# A minibinder against a DUF1540 protein, swap by swap

Our target is a DUF1540 domain-containing protein from Bacillota. The site we're looking at is mostly loop, with a few helical residues, and it presents several acidic side chains and an arginine.

Here is the target: MANLKCVVENCTYNKDCLCSKGDIMVGGKHACDCDGTCCESFAQKREGRESFSNSLSHPSHTISIDCEAVKCIYNSNYKCVADHVDIKGCGASDCRETACATFSEK

And here is our starting minibinder, 90 residues long: PSREAVEALLEVVRAIVSGRRENRLWKRAGRLAQKVGVAAAIDVYIAVAEEHGSPEALEFIERFREAKRRRVSFDEFGRLKKEFLEAVER

Folding the sequences together gives this model.
Amino acid sequence: MANLKCVVENCTYNKDCLCSKGDIMVGGKHACDCDGTCCESFAQKREGRESFSNSLSHPSHTISIDCEAVKCIYNSNYKCVADHVDIKGCGASDCRETACATFSEK
Amino acid sequence: PSREAVEALLEVVRAIVSGRRENRLWKRAGRLAQKVGVAAAIDVYIAVAEEHGSPEALEFIERFREAKRRRVSFDEFGRLKKEFLEAVER
């Protein structure tokens, strides 16, 4: 479990820079830096609809993170073991425009 | 909008449609589109669609023109440009 901060405010799961999805997947299996990664769980907000009104998900400071970026020092068997994870990509329209800013190459 | 930023966006979008499938190029295109604004970004995507010339790309030209006429939001433009880039990646 990691403390998550996410600045992607136009993601349907973002609330006050926290994530209301119970877990996320970080992509970028060939990434050598943070710009090669992405939050594959990103979903762009729909105007006029409150998709995160699903009452089964609550925003949390800690979250489970699956990660395909095997070159990251925090990747342990496709799980993130970092204490703190930052997701960047304000104004993204696609998950490829987001990134794990915590990524560090082995 | 900055002429340099518009030219940079054009070059990045050209790279994506020519087959460079890198997350960093998508990130750069998104940041540059935010910088130049939706109207200028749409003009760039129209130009790239015309240069590409495939039937898939050409179908998007009128959709981009309509989006510009409607003054769509950045998020709405983003959905359309994503569809375009994915269509020409195939």

Everything I describe, structures and binding effects alike, is computed rather than measured.

The binder meets the target mainly through its helices 2 and 5. Each round makes one or more swaps in the best design so far, which I'll call the parent.

## Around the target's D94 and R96

We begin with K82Y. Carrying it, the binder is predicted to bind far worse than the parent. K82, on helix 5, rests against the target's D94 and forms a salt bridge with it. Tyrosine has no charge to offer, which may be why the variant finds no reliable placement.

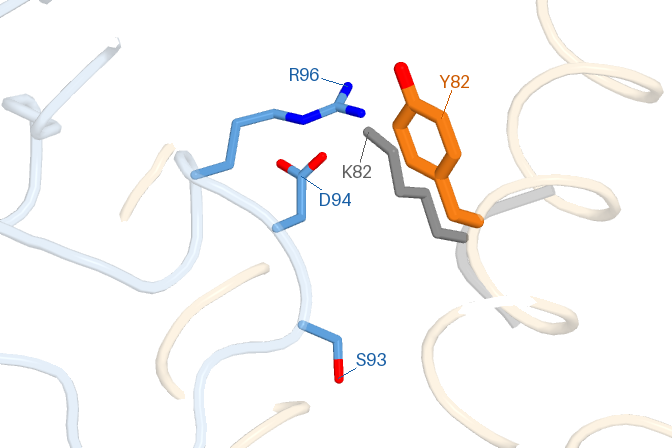
K82Y laid onto the parent's pose, with the old side chain gray, the new one orange, and target residues S93, D94 and R96 blue. The close-ups each come from a single predicted structure, whose polar contacts are dashed; the text counts only contacts that most of the models share.

One turn along, when E86F is applied, contact with the target should weaken sharply. The binder's E86 sits near the target's like-charged D94, but it also pairs with the target's R96. With phenylalanine there is no dependable pose, so that salt bridge plausibly outweighs the repulsion.

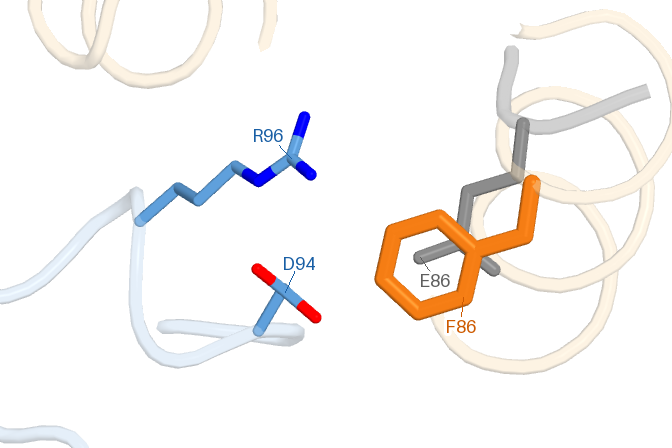
E86F beside the target's D94 and R96.

Following W26Y, on helix 2, the binder is expected to hold the target more tightly. Tryptophan lies against the target's D94 and R96. Tyrosine keeps the R96 packing and adds a hydrogen bond to it, which may more than repay the packing lost at the binder's R79 and K82. We carry W26Y forward.

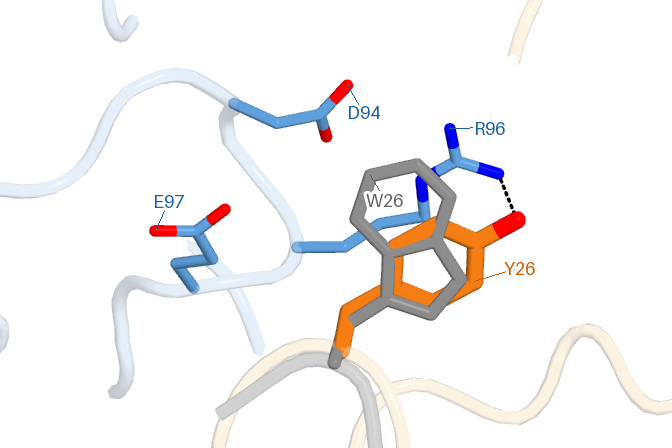
W26Y with the target's D94, R96 and E97.

## Along the face of helix 2

Carrying K27R, the binder does far worse than the parent in the prediction. Consider what K27 does: it hydrogen-bonds to the target's backbone at D35, T37, R96 and T98, and nestles against D35, E97 and A99. Arginine keeps the charge, yet gives no convincing complex. Its broad, flat tip probably cannot fit where lysine's compact one does.

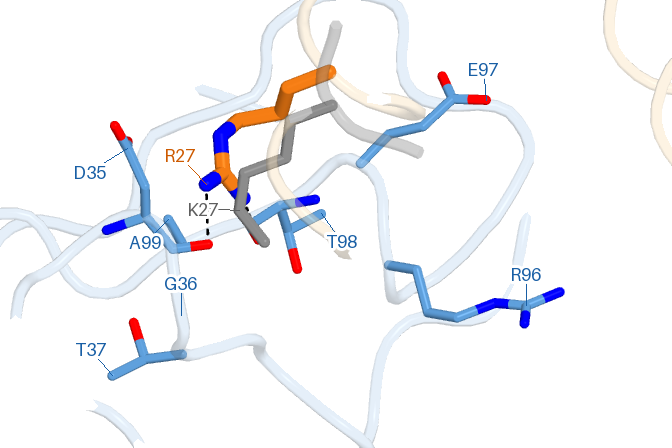
K27R among target residues D35 to T37 and R96 to A99.

When K27R+F74R+D75K is applied, binding should weaken greatly. On the parent's helix 5, F74 grazes the target's G91, and D75 hydrogen-bonds to the target's N10 and Q44. The variant has no trustworthy pose, but K27R alone does that, so we learn little about its companions.

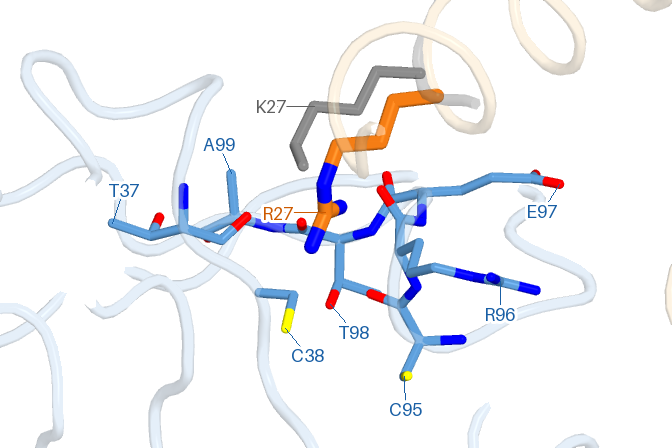
K27R from this variant, overlaid on the parent's pose near the target's T37, C38 and R96 to A99.

Following Q34V, we expect a much looser hold. The binder's Q34 hydrogen-bonds to the backbone of the target's C90. Valine cannot make that bond and is less comfortable in a helix, and either could explain why no clear binding mode emerges.

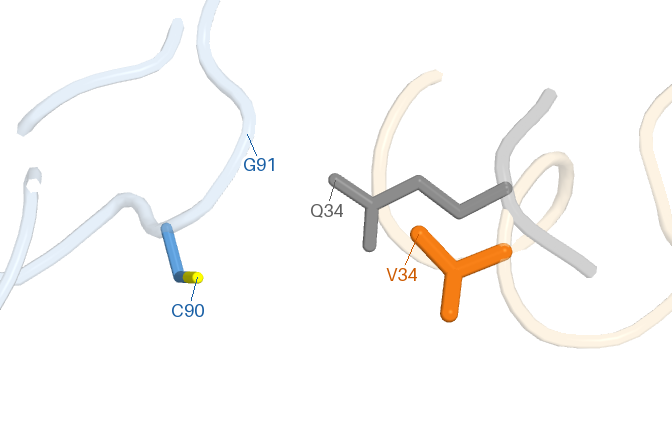
Q34V next to the target's C90 and G91.

Now G30K. Carrying this swap, the binder is modelled to bind better than the parent. Glycine only brushes the target's E97, whereas lysine lies against it and reaches the target's C90 backbone with a hydrogen bond. A long, positive side chain seems to suit this acidic neighbourhood, even though the binder's E89 loses its salt bridge to the target's R96. The parent is now W26Y+G30K.

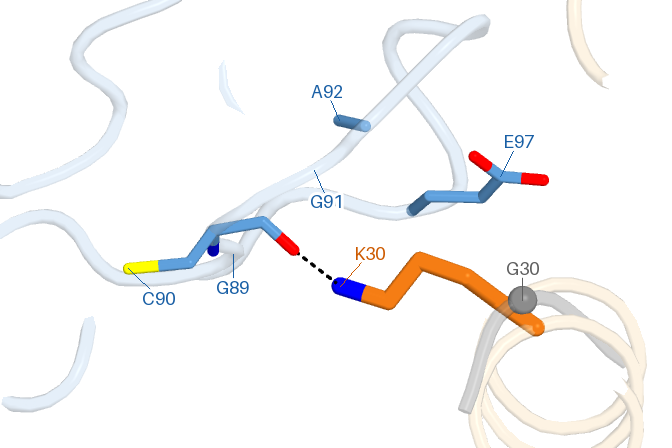
G30K with the target's G89 to A92 and E97.

## Facing the target's G91 to E97

When G78N is applied on helix 5, the interaction should become much weaker. Glycine just skims the target's S93, and asparagine does little more than skim G91 and S93. Meanwhile, the binder's D75 and R79 lose their hydrogen bonds to the target's Q44 and K45. Perhaps the added bulk shifts the helix without earning anything in return.

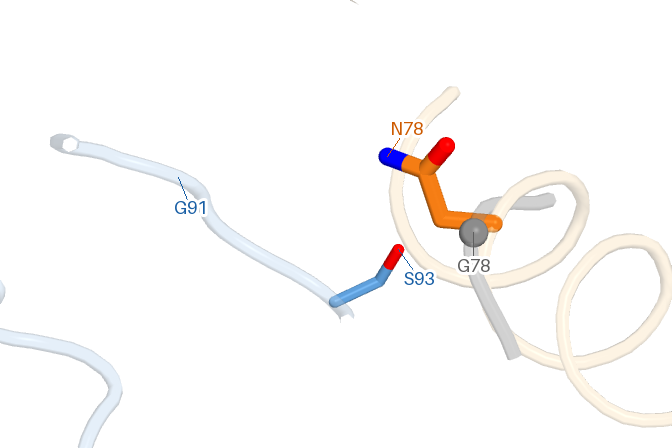
G78N near the target's G91 and S93.

Following Y26E+K30A+K82L, predicted binding is far less tight. These swaps remove the tyrosine on the target's R96, the lysine reaching its C90, and the salt bridge to its D94. The binder no longer settles into a clear position, and we can't divide the blame.

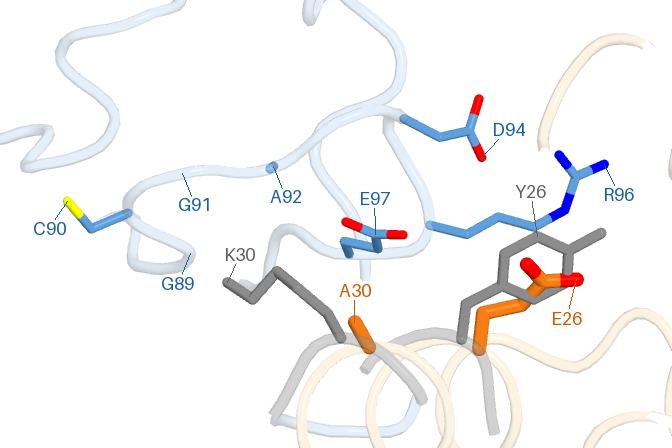
Y26E and K30A with the target's C90, D94, R96 and E97.

Carrying Y26Q, the binder is computed to bind much worse than the parent. Glutamine could in principle hydrogen-bond to the target's R96, as tyrosine does, yet no credible pose appears. That suggests the ring lying against the arginine matters.

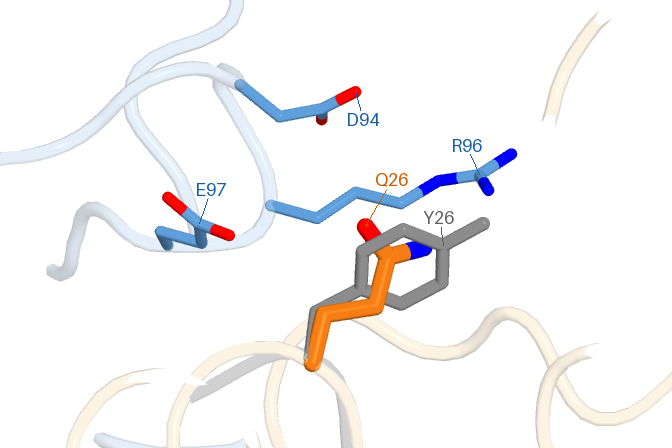
Y26Q superimposed on the parent's pose, by the target's D94, R96 and E97.

When Y26W+F74Y+G78H is applied, contact should weaken markedly. The tyrosine that bonds to the target's R96 goes, and larger side chains replace light contacts with its G91 and S93. Crowding is possible, but with the placement uncertain, we can't single out a cause.

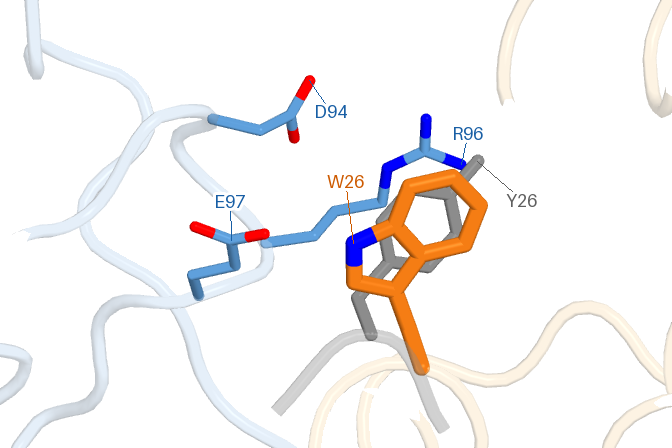
Y26W beside the target's D94, R96 and E97.

Following G78N+K82G+E89R, the binder is predicted to bind more tightly. Where glycine hardly reached the target, N78 now hydrogen-bonds to the target's G91 backbone, S93 and E97. The binder's R31 also gains a salt bridge to the target's D35, and its N23 gains packing against the target's T37.

There are apparent costs. G82 gives up the bridge to the target's D94, R89 puts positive charge near the target's R96, and the binder's Y26 and D75 each lose a hydrogen bond. Remember that G78N alone does far worse on this same parent, so its company matters. Perhaps trimming position 82 lets the helix resettle, though no round isolates that. All three swaps join the parent.

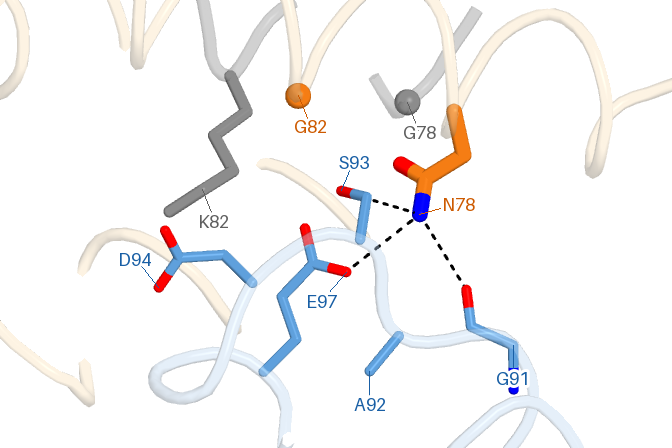
G78N and K82G with the target's G91 to D94 and E97.

## Helix 2 and its neighbouring loop

Carrying Y26L, the binder is expected to fare far worse than the parent. Y26 now packs against the target's D94 and R96 without its hydrogen bond, yet leucine leaves no reliable pose. A flat ring appears to supply something that hydrophobicity alone doesn't.

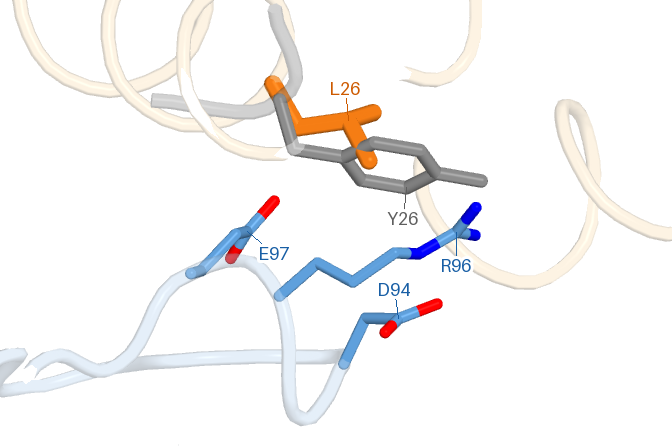
Y26L with the target's D94, R96 and E97.

When N23D+K27D+K30Y is applied, binding should fall steeply. The parent's N23 bonds to the target's G36 backbone and lies along G36 to C38 and R96, while both lysines also bond to target backbone. The variant has no well-defined placement. Adding acids and removing lysines beside an acidic surface likely repels it, though the effects can't be separated.

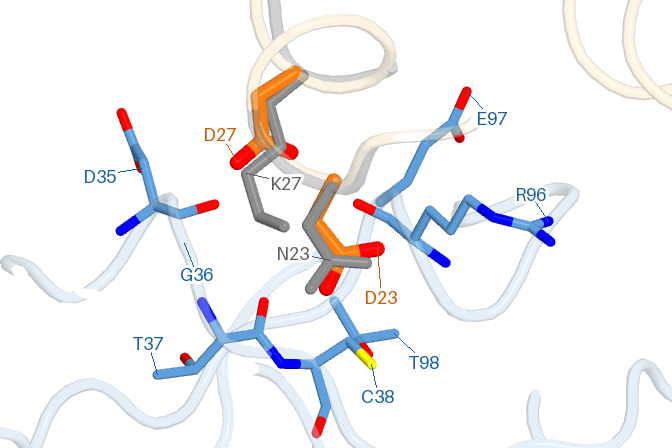
K27D and N23D laid onto the parent's pose, with the target's D35 to C38 and R96 to T98.

Following R21L+Y26A+K27A, the modelled hold is far looser. The binder's R21, in a loop, uses its backbone to bond to the target's R96, which leucine could also do. The alanines remove the ring and the lysine's network of bonds, so I suspect them more for the lack of a clear pose, without proof.

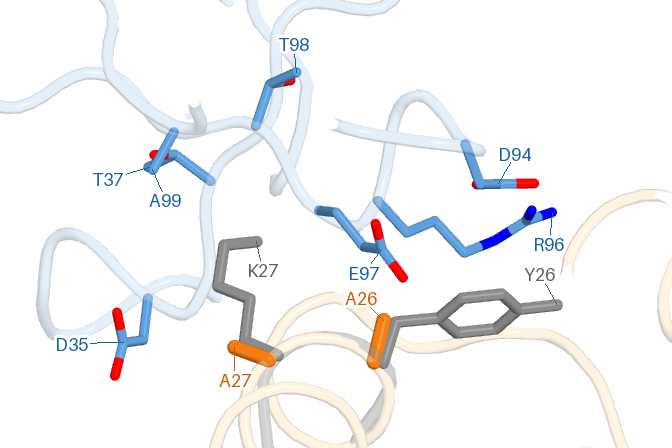
K27A and Y26A overlaid on the parent's pose, near the target's D35, T37, D94 and R96 to A99.

Carrying R21H, the binder is predicted to bind about like the parent. Histidine keeps the backbone hydrogen bond to the target's R96 and adds packing there, while the binder's R24 and R89 gain salt bridges to the target's D35 and D94. The contacts don't explain why this brings no clear gain. The parent stays.

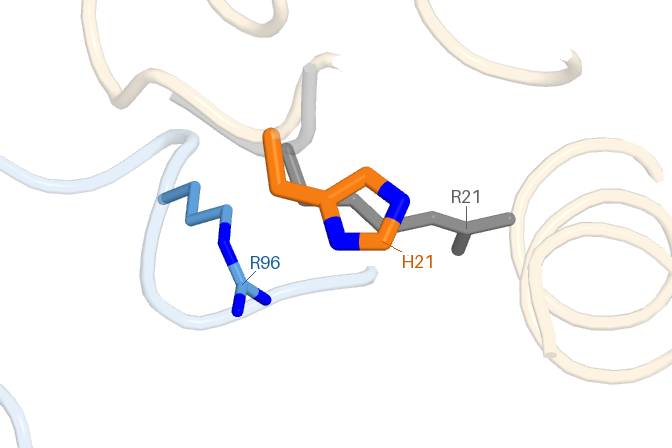
R21H next to the target's R96.

## The interface as a whole

Our best design is W26Y+G30K+G78N+K82G+E89R. It has a confidently modelled interface and is predicted to bind far better than the start.

Here is its sequence: PSREAVEALLEVVRAIVSGRRENRLYKRAKRLAQKVGVAAAIDVYIAVAEEHGSPEALEFIERFREAKRRRVSFDEFNRLKGEFLEAVRR

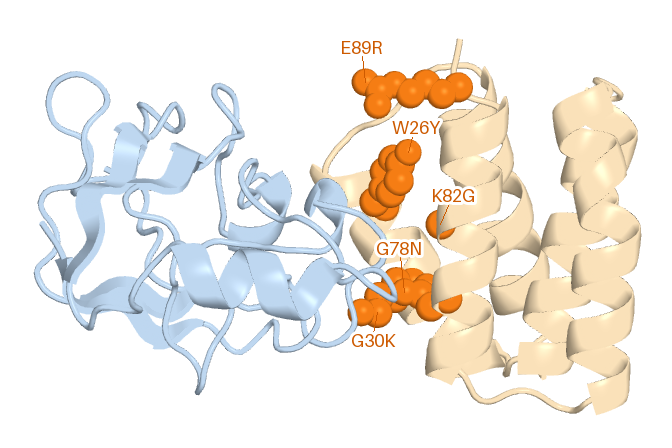
The final complex, with the target pale blue, the binder pale orange, and side chains that differ from the start as orange spheres.

So what does this target want? On the binder's helix 2, the predictions favor lysine at 27, bonding to two stretches of target backbone, and tyrosine at 26, against the target's R96. They also favor lysine at 30, reaching the target's C90 and E97. Around these, the binder's N23 holds more backbone, and its R24 and R31 pair with the target's D33 and D35.

On helix 5, they favor asparagine at 78, bonding around the target's S93, though only together with K82G+E89R among the variants tried. Position 21 bonds through its backbone and accepts histidine as well as arginine.

They disfavor arginine at 27, glutamine or leucine at 26, valine at 34, tyrosine at 82 and phenylalanine at 86. More tentatively, since those swaps come in groups, they argue against making the face of helix 2 acidic.